User: How can a nanobody grip a small protein whose surface mixes charged side chains with exposed hydrocarbon? The target is a phosphopantetheine-binding protein from Pseudonocardiaceae.

Target sequence: MNTRDQVRLAWAEVLDVESVPDDVNFFELGGDSLLLIVLLERLNAFTERDLEAADLFQHSTVTAQVELLNSPETKRELVELGATNRRGLIGRARQGN

Starting nanobody: QVQLVESGGGVVQAGGSLRLSCAASGSTDNIIRMAWYRQAPGNVRRLVAAISRRLGITNYEDSVRGRFTISRDNAENTVSLQMNSLKPEDTAIYYCNVKELDVGLLATSRSWGQGTQVTVSS

Here is the predicted structure of the unmutated complex.
């Protein structure tokens, strides 16, 4: 099952529908904050990433969440490394991407 | 607050099979995902297979797809990895992992086993 199918499955279960449009906002389909917490649990069960509620607020469509889940985590770490944190510098130099 | 105990590792000839088992104990109600990782000498720990707690949705690394099968027993909080058609490249320390989500705290956490050695000889 690919990432898009997994995200669609999670949305369909949470919203109690048979299928969901990929490019419509979760809250426009009847989602609310409690349902978002359930969605957070469902998505965290499918991925190695540790998703936070803020991720789902920022990425509020199936397509946006698929893109988030498929994006390289290293790029997010590099953005945070604008600070002088030694951990991030060592990680960048050692492993590349 | 989850403790993991792995078993089933060992030495096997190429083409052989092993079955790894991992039992989770303690406060297991928040487990949402169970997985096996492996670490070969000189490499980082990498995902081998995972299974979701609620729906049993599986994910496999491409190199083991069709040869390895992850399964779980919810009544005993046990996850197993059946490894068939083993290759020397499968030689590694295999680690059990669980992911938890505490809905009250909106916090994820991970627990790791101590690892079990799998050695595949030519």
């Amino acid at each position: 099952m690919n990432t898009r199918d997994q995200v669609r499955l999670a949305w369909a279960e949470v919203l109690d529908v048979e299928s969901v449009p990929d490019d419509v906002n979760f809250f426009e389909l009847g989602g609310d904050s409690l349902l978002l917490i359930v969605l957070l649990e469902r998505l965290n069960a499918f991925t190695e990433r540790d998703l936070e509620a803020a991720d789902l607020f920022q990425h509020s469509t199936v397509t946006a969440q698929v893109e988030l889940l498929n994006s390289p985590e290293t790029k997010r770490e590099l953005v945070e490394l604008g600070a002088t944190n030694r951990r991030g510098l060592i990680g960048r130099a050692r492993q590349g991407n | 607050q989850v403790q993991l105990v792995e078993s089933g590792g060992g030495v096997v000839q190429a083409g052989g099979s092993l079955r790894l088992s991992c039992a989770a104990s303690g406060s297991t109600d928040n487990i949402i995902r169970m997985a096996w990782y492996r670490q070969a000498p000189g490499n980082v720990r990498r995902l081998v297979a995972a299974i979701s707690r609620r729906l049993g949705i599986t994910n496999y690394e491409d190199s083991v797809r069709g040869r390895f099968t992850i399964s779980r027993d919810n009544a005993e909080n046990t996850v197993s990895l059946q490894m068939n058609s083993l290759k020397p490249e499968d030689t590694a320390i295999y680690y059990c992992n669980v992911k938890e989500l505490d809905v009250g705290l909106l916090a994820t956490s991970r627990s790791w086993g101590q690892g079990t050695q799998v050695t595949v000889s030519s």

Model: It has to cover nonpolar patches without stranding nearby charges away from water or a partner. The site is an acid-rich helical face and the loop that follows it. All structures and outcomes here come from computation, with no experiment behind them. Numbering runs sequentially along each chain, without an antibody scheme, and each candidate is compared with the baseline, the best design so far.

User: What does L55D do in the binder's CDR2?

Model: It makes a far poorer predicted binder. L55 rests against target L9, whereas the aspartate candidate has no reliable pose. Trading that nonpolar contact for a charge near target E13 may be costly in this starting arrangement. The baseline stays.

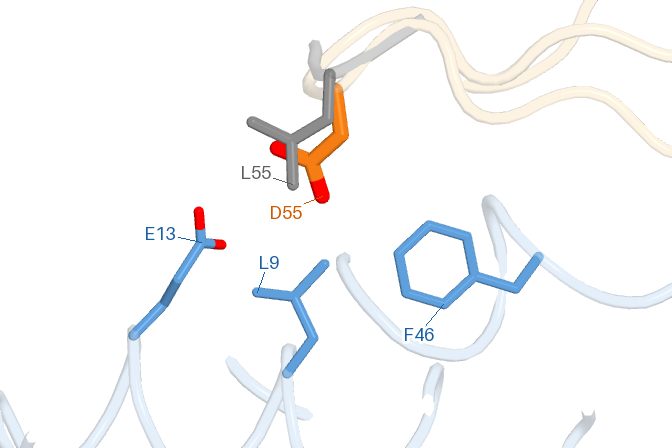
L55D overlaid on the baseline pose near target L9, E13 and F46, with the old side chain gray, the new one orange and target residues blue. These views use one predicted model apiece and draw its polar contacts as dashes; the text counts only contacts that most of the models share.

User: What about R33S in CDR1 with T108D in CDR3?

Model: The pair ranks far worse and is dropped. Binder R33 hydrogen-bonds to the backbone of target A45 and F46 and forms a salt bridge with E48, while binder T108 touches target D50. Serine lacks arginine's reach, and aspartate would put acid beside acid. Either could explain why the model cannot place this candidate with confidence.

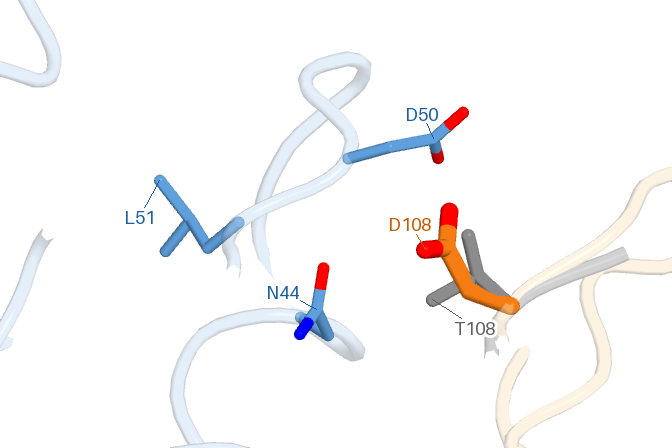
T108D overlaid on the baseline pose beside target N44, D50 and L51.

User: How does L101F in CDR3 fare?

Model: Computed binding goes up sharply, making this the new baseline. The leucine touches only target E41, but phenylalanine also reaches L40. Its broad ring probably covers more of the helix's exposed hydrocarbon, including the nonpolar stem of the glutamate. The pose shifts too, bringing binder T108 against target N44.

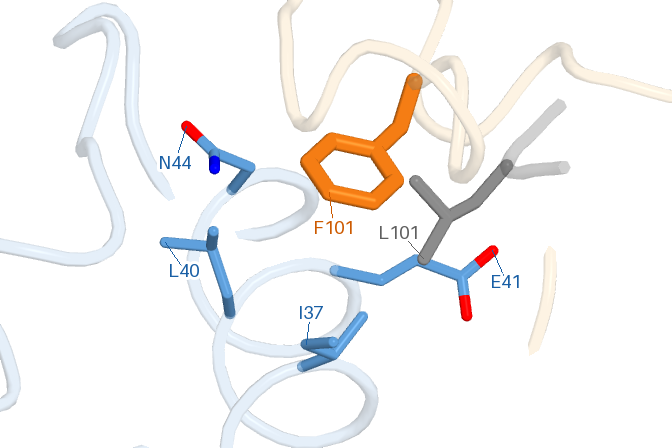
L101F with target I37, L40, E41 and N44.

User: And L55D together with T108N?

Model: This candidate ranks higher, and both substitutions carry forward. Binder T108 touches target N44 and hydrogen-bonds to D50. In a newly shifted pose, asparagine lies against D50 and bonds to the backbone of L51, plausibly a good use for a neutral amide. D55 gives up target L9 and sits near the like charge of E13, which looks unhelpful. Neither substitution can be credited alone, but aspartate at 55 is evidently tolerated in this setting.

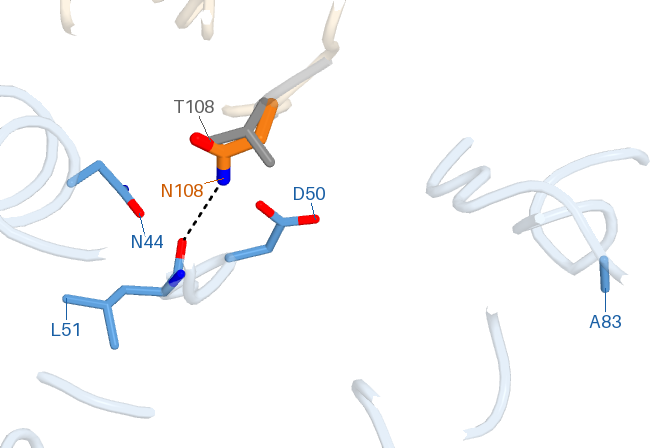
T108N among target N44, D50, L51 and A83.

User: What happens with D55W?

Model: The ranking is about the same, so D55 stays. Tryptophan removes the like-charge pairing, hydrogen-bonds to target E13 and spreads across L9, A10, R42 and F46. However, binder S52 loses its hold on target A45 and F46. The gains and losses may cancel, so a larger footprint need not mean a better design.

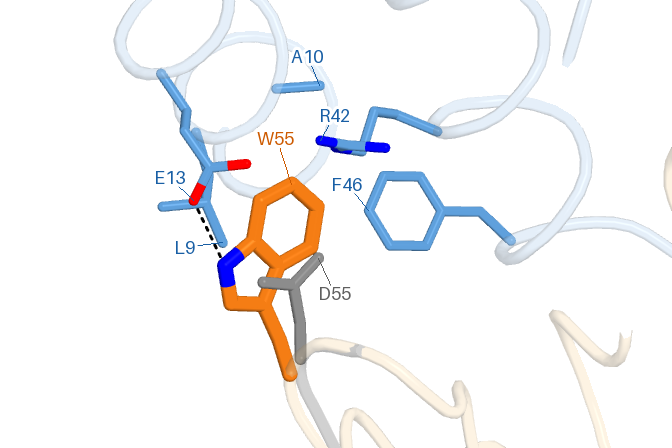
D55W with target L9, A10, E13, R42 and F46.

User: What is the effect of I32Y in CDR1?

Model: It is predicted to bind far worse and is set aside. Binder I32 nestles against target N44 and A45, and no dependable pose emerges with tyrosine. The long ring may not fit where the binder approaches the helix so closely.

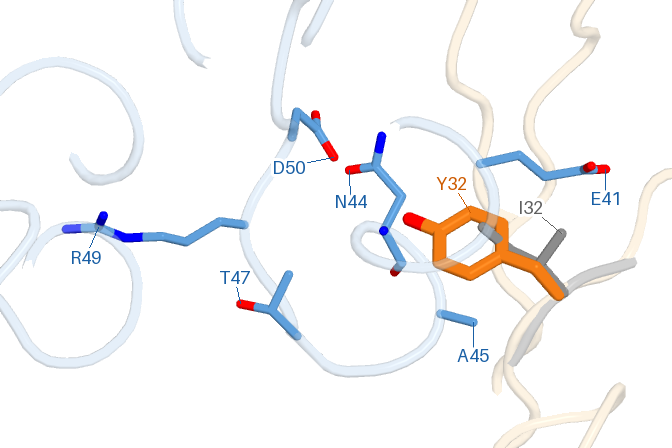
I32Y overlaid on the baseline pose near target E41, N44, A45 and D50.

User: How about V103F in CDR3?

Model: The result is a better predicted binder, which becomes the baseline. Valine only grazes target I37 and E41, whereas phenylalanine settles against both, probably because it is long enough to close the gap. The polar contacts also rearrange. Binder N108 now hydrogen-bonds to target N44 and D50 instead of the L51 backbone, and binder K99 loses its bond to the N44 side chain.

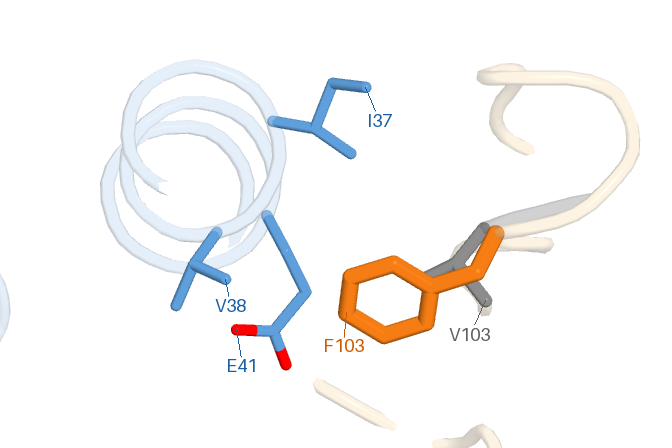
V103F beside target I37, V38 and E41.

User: What comes of D55R in CDR2 with R110Y in CDR3?

Model: Computed binding goes down, and neither is kept. R55 touches target L9, as D55 does by now, and turns the repulsion with E13 into a salt bridge. Y110 preserves the arginine's bond to the backbone of target E48, but replaces its salt bridge to D50 with a hydrogen bond and packing. Binder I57 also loses target M1. Removing a positive charge from this acidic loop may outweigh the new ion pair, though the two effects cannot be separated.

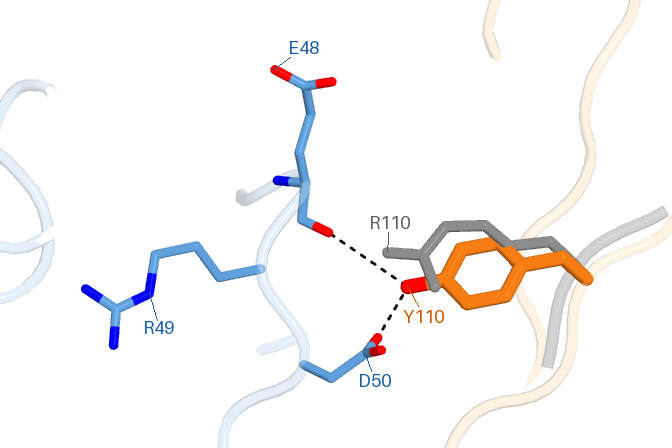
R110Y with target E48, R49 and D50.

User: Does N30G in CDR1 make a difference?

Model: It ranks about level with the baseline, which stays. Neither asparagine nor glycine makes lasting contact with the target, so this side chain appears to contribute little.

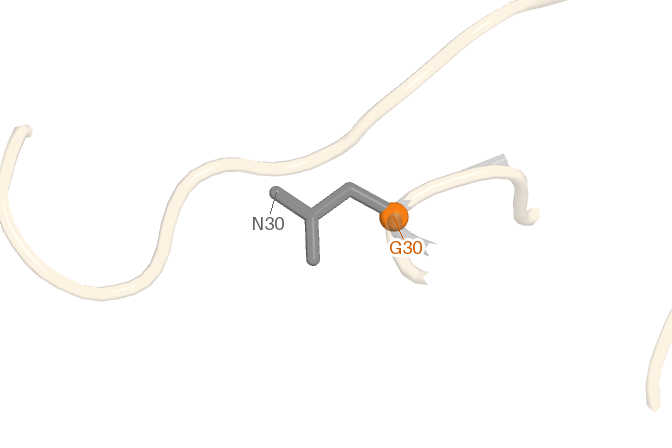
N30G, with no target residue close enough to draw.

User: And D102S in CDR3?

Model: That candidate ranks far lower and is discarded. Binder D102 has no stable target contact, yet with serine the model finds no trustworthy pose. The contacts do not explain this. One possibility is that aspartate helps shape the turn between binder F101 and F103.

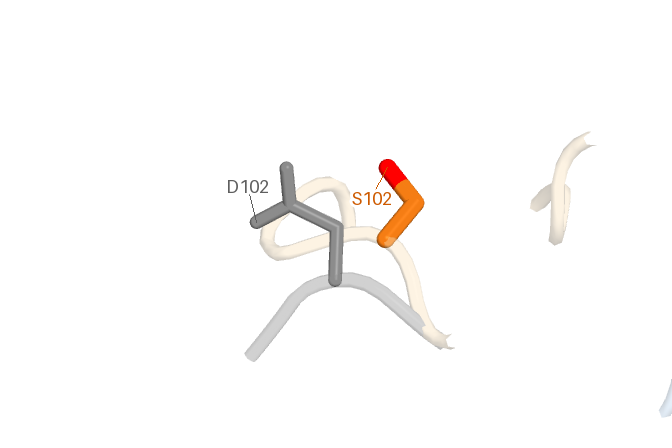
D102S overlaid on the baseline pose, with no target residue close enough to draw.

User: What does R33L do in CDR1?

Model: Computed binding drops steeply, so arginine stays. Binder R33 lies against target A45 and T47 and donates hydrogen bonds to the backbone of A45 and F46. Leucine offers hydrocarbon but no side-chain donor, and its pose is unresolved. This suggests that the binder depends on engaging the carbonyls exposed at the end of the helix.

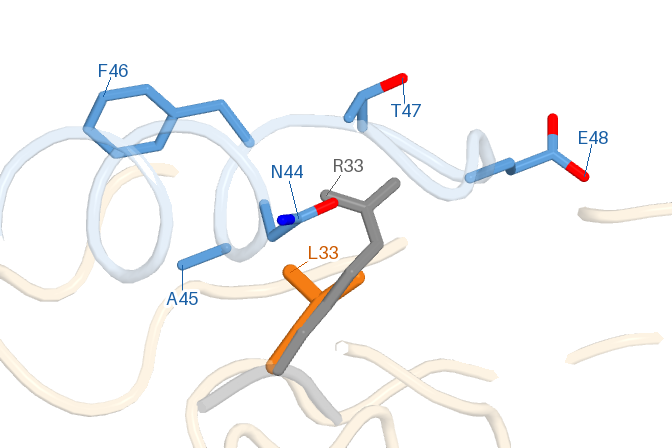
R33L overlaid on the baseline pose near target N44, A45, F46, T47 and E48.

User: How does E100V in CDR3 compare?

Model: Predicted binding is essentially unchanged, and the baseline holds. Neither residue engages the target steadily. The neighboring binder K99 stops packing against target N44, apparently at little cost.

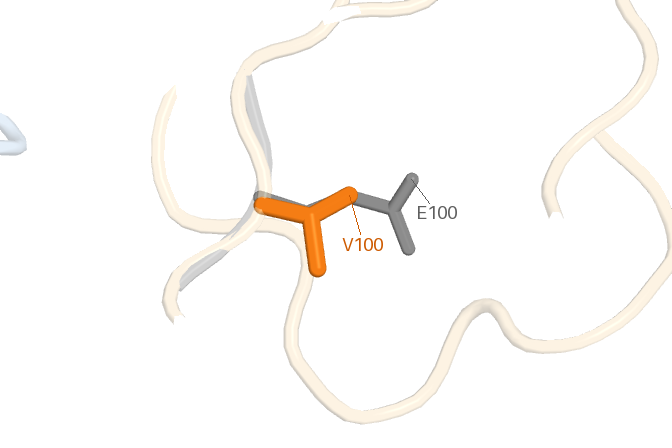
E100V, with no target residue close enough to draw.

User: What about I32T in CDR1 combined with F101Y in CDR3?

Model: Together they make a much poorer predicted binder and are not adopted. Binder I32 covers target E41, N44 and A45, and F101 covers L40 and E41. The candidate has no credible pose. Each substitution brings a hydroxyl into a packing contact, where it might lose water without finding a partner, but either or both could be responsible.

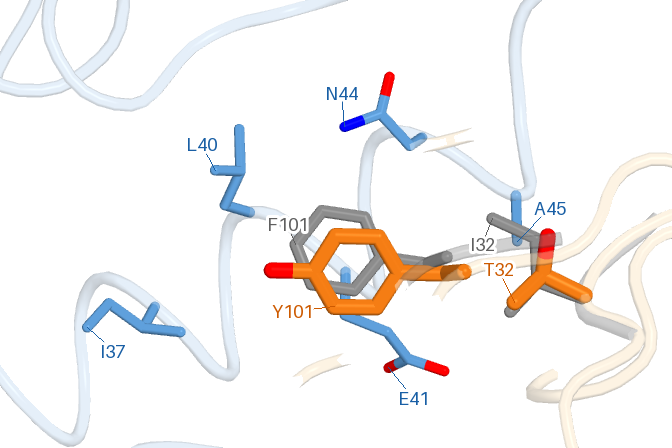
I32T and F101Y overlaid on the baseline pose with target I37, L40, E41, N44 and A45.

User: What is the outcome for G104A in CDR3?

Model: It ranks neither clearly better nor worse, so glycine remains. Neither residue holds a target contact. Binder K99 regains its hydrogen bond to target N44 while binder N108 loses its bond to D50, perhaps an even trade.

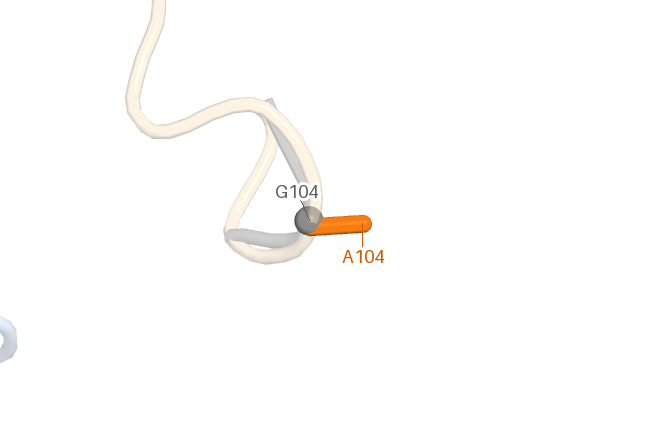
G104A, with no target residue close enough to draw.

User: And R33H in CDR1 with R54Y in CDR2?

Model: This pair is predicted to bind much worse, leaving the baseline in place. Binder R33 bonds to the backbone of target A45 and F46, while R54 forms a salt bridge with E13 and lies against R42 despite their like charges. The new complex cannot be placed reliably. Histidine is shorter and mostly neutral, and tyrosine cannot form an ion pair. Since replacing R33 alone is already damaging, this says little about position 54.

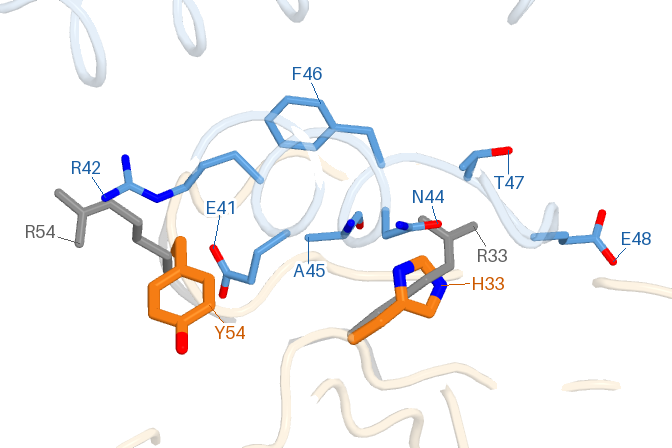
R33H and R54Y overlaid on the baseline pose with target R42, A45, F46 and E48.

User: What does L106E do in CDR3?

Model: It ranks far worse and is not retained. Binder L106 makes a nonpolar contact with target I37, and glutamate yields no convincing pose. A carboxylate is probably a poor partner for isoleucine, particularly on an already acidic face.

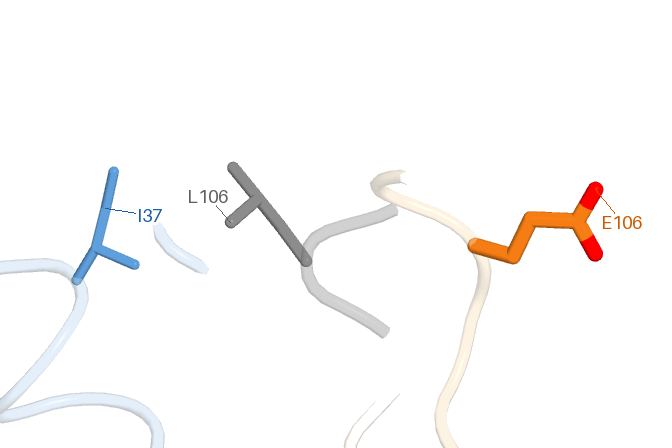
L106E overlaid on the baseline pose beside target I37.

User: Which design is best overall?

Model: The one carrying L55D, L101F, V103F and T108N. It ranks far above the start, and its predicted interface is confident.

Final sequence: QVQLVESGGGVVQAGGSLRLSCAASGSTDNIIRMAWYRQAPGNVRRLVAAISRRDGITNYEDSVRGRFTISRDNAENTVSLQMNSLKPEDTAIYYCNVKEFDFGLLANSRSWGQGTQVTVSS

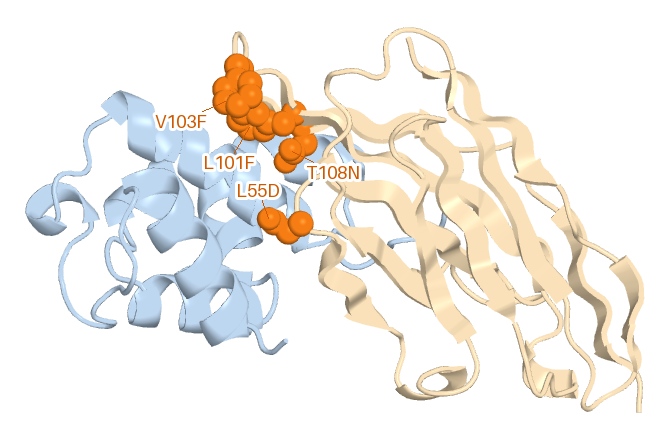
The final complex, with the target pale blue, the binder pale orange and side chains that differ from the start as orange spheres.

User: So what does this target want from a binder?

Model: The predictions favor nonpolar cover along the helix and hydrogen-bond donors at its end. Phenylalanines at binder 101 and 103, with leucine at 106, cover target I37, L40 and the stem of E41, while a compact isoleucine at 32 fits against N44 and A45. Binder R33 and K99 engage the target backbone where helix turns into loop, though only R33 is probed by substitution. Around target N44, E48 and D50, the favored design places a neutral amide at 108 and arginine at 110, each supported only by paired substitutions.

Binder positions 30, 100 and 104 tolerate the changes tried, and the effect of 55 seems to depend on context. The predictions argue against replacing R33, putting a bulky ring at 32, placing an acid at 106, or combining hydroxyls at 32 and 101. They also favor keeping D102, even though it makes no steady contact with the target.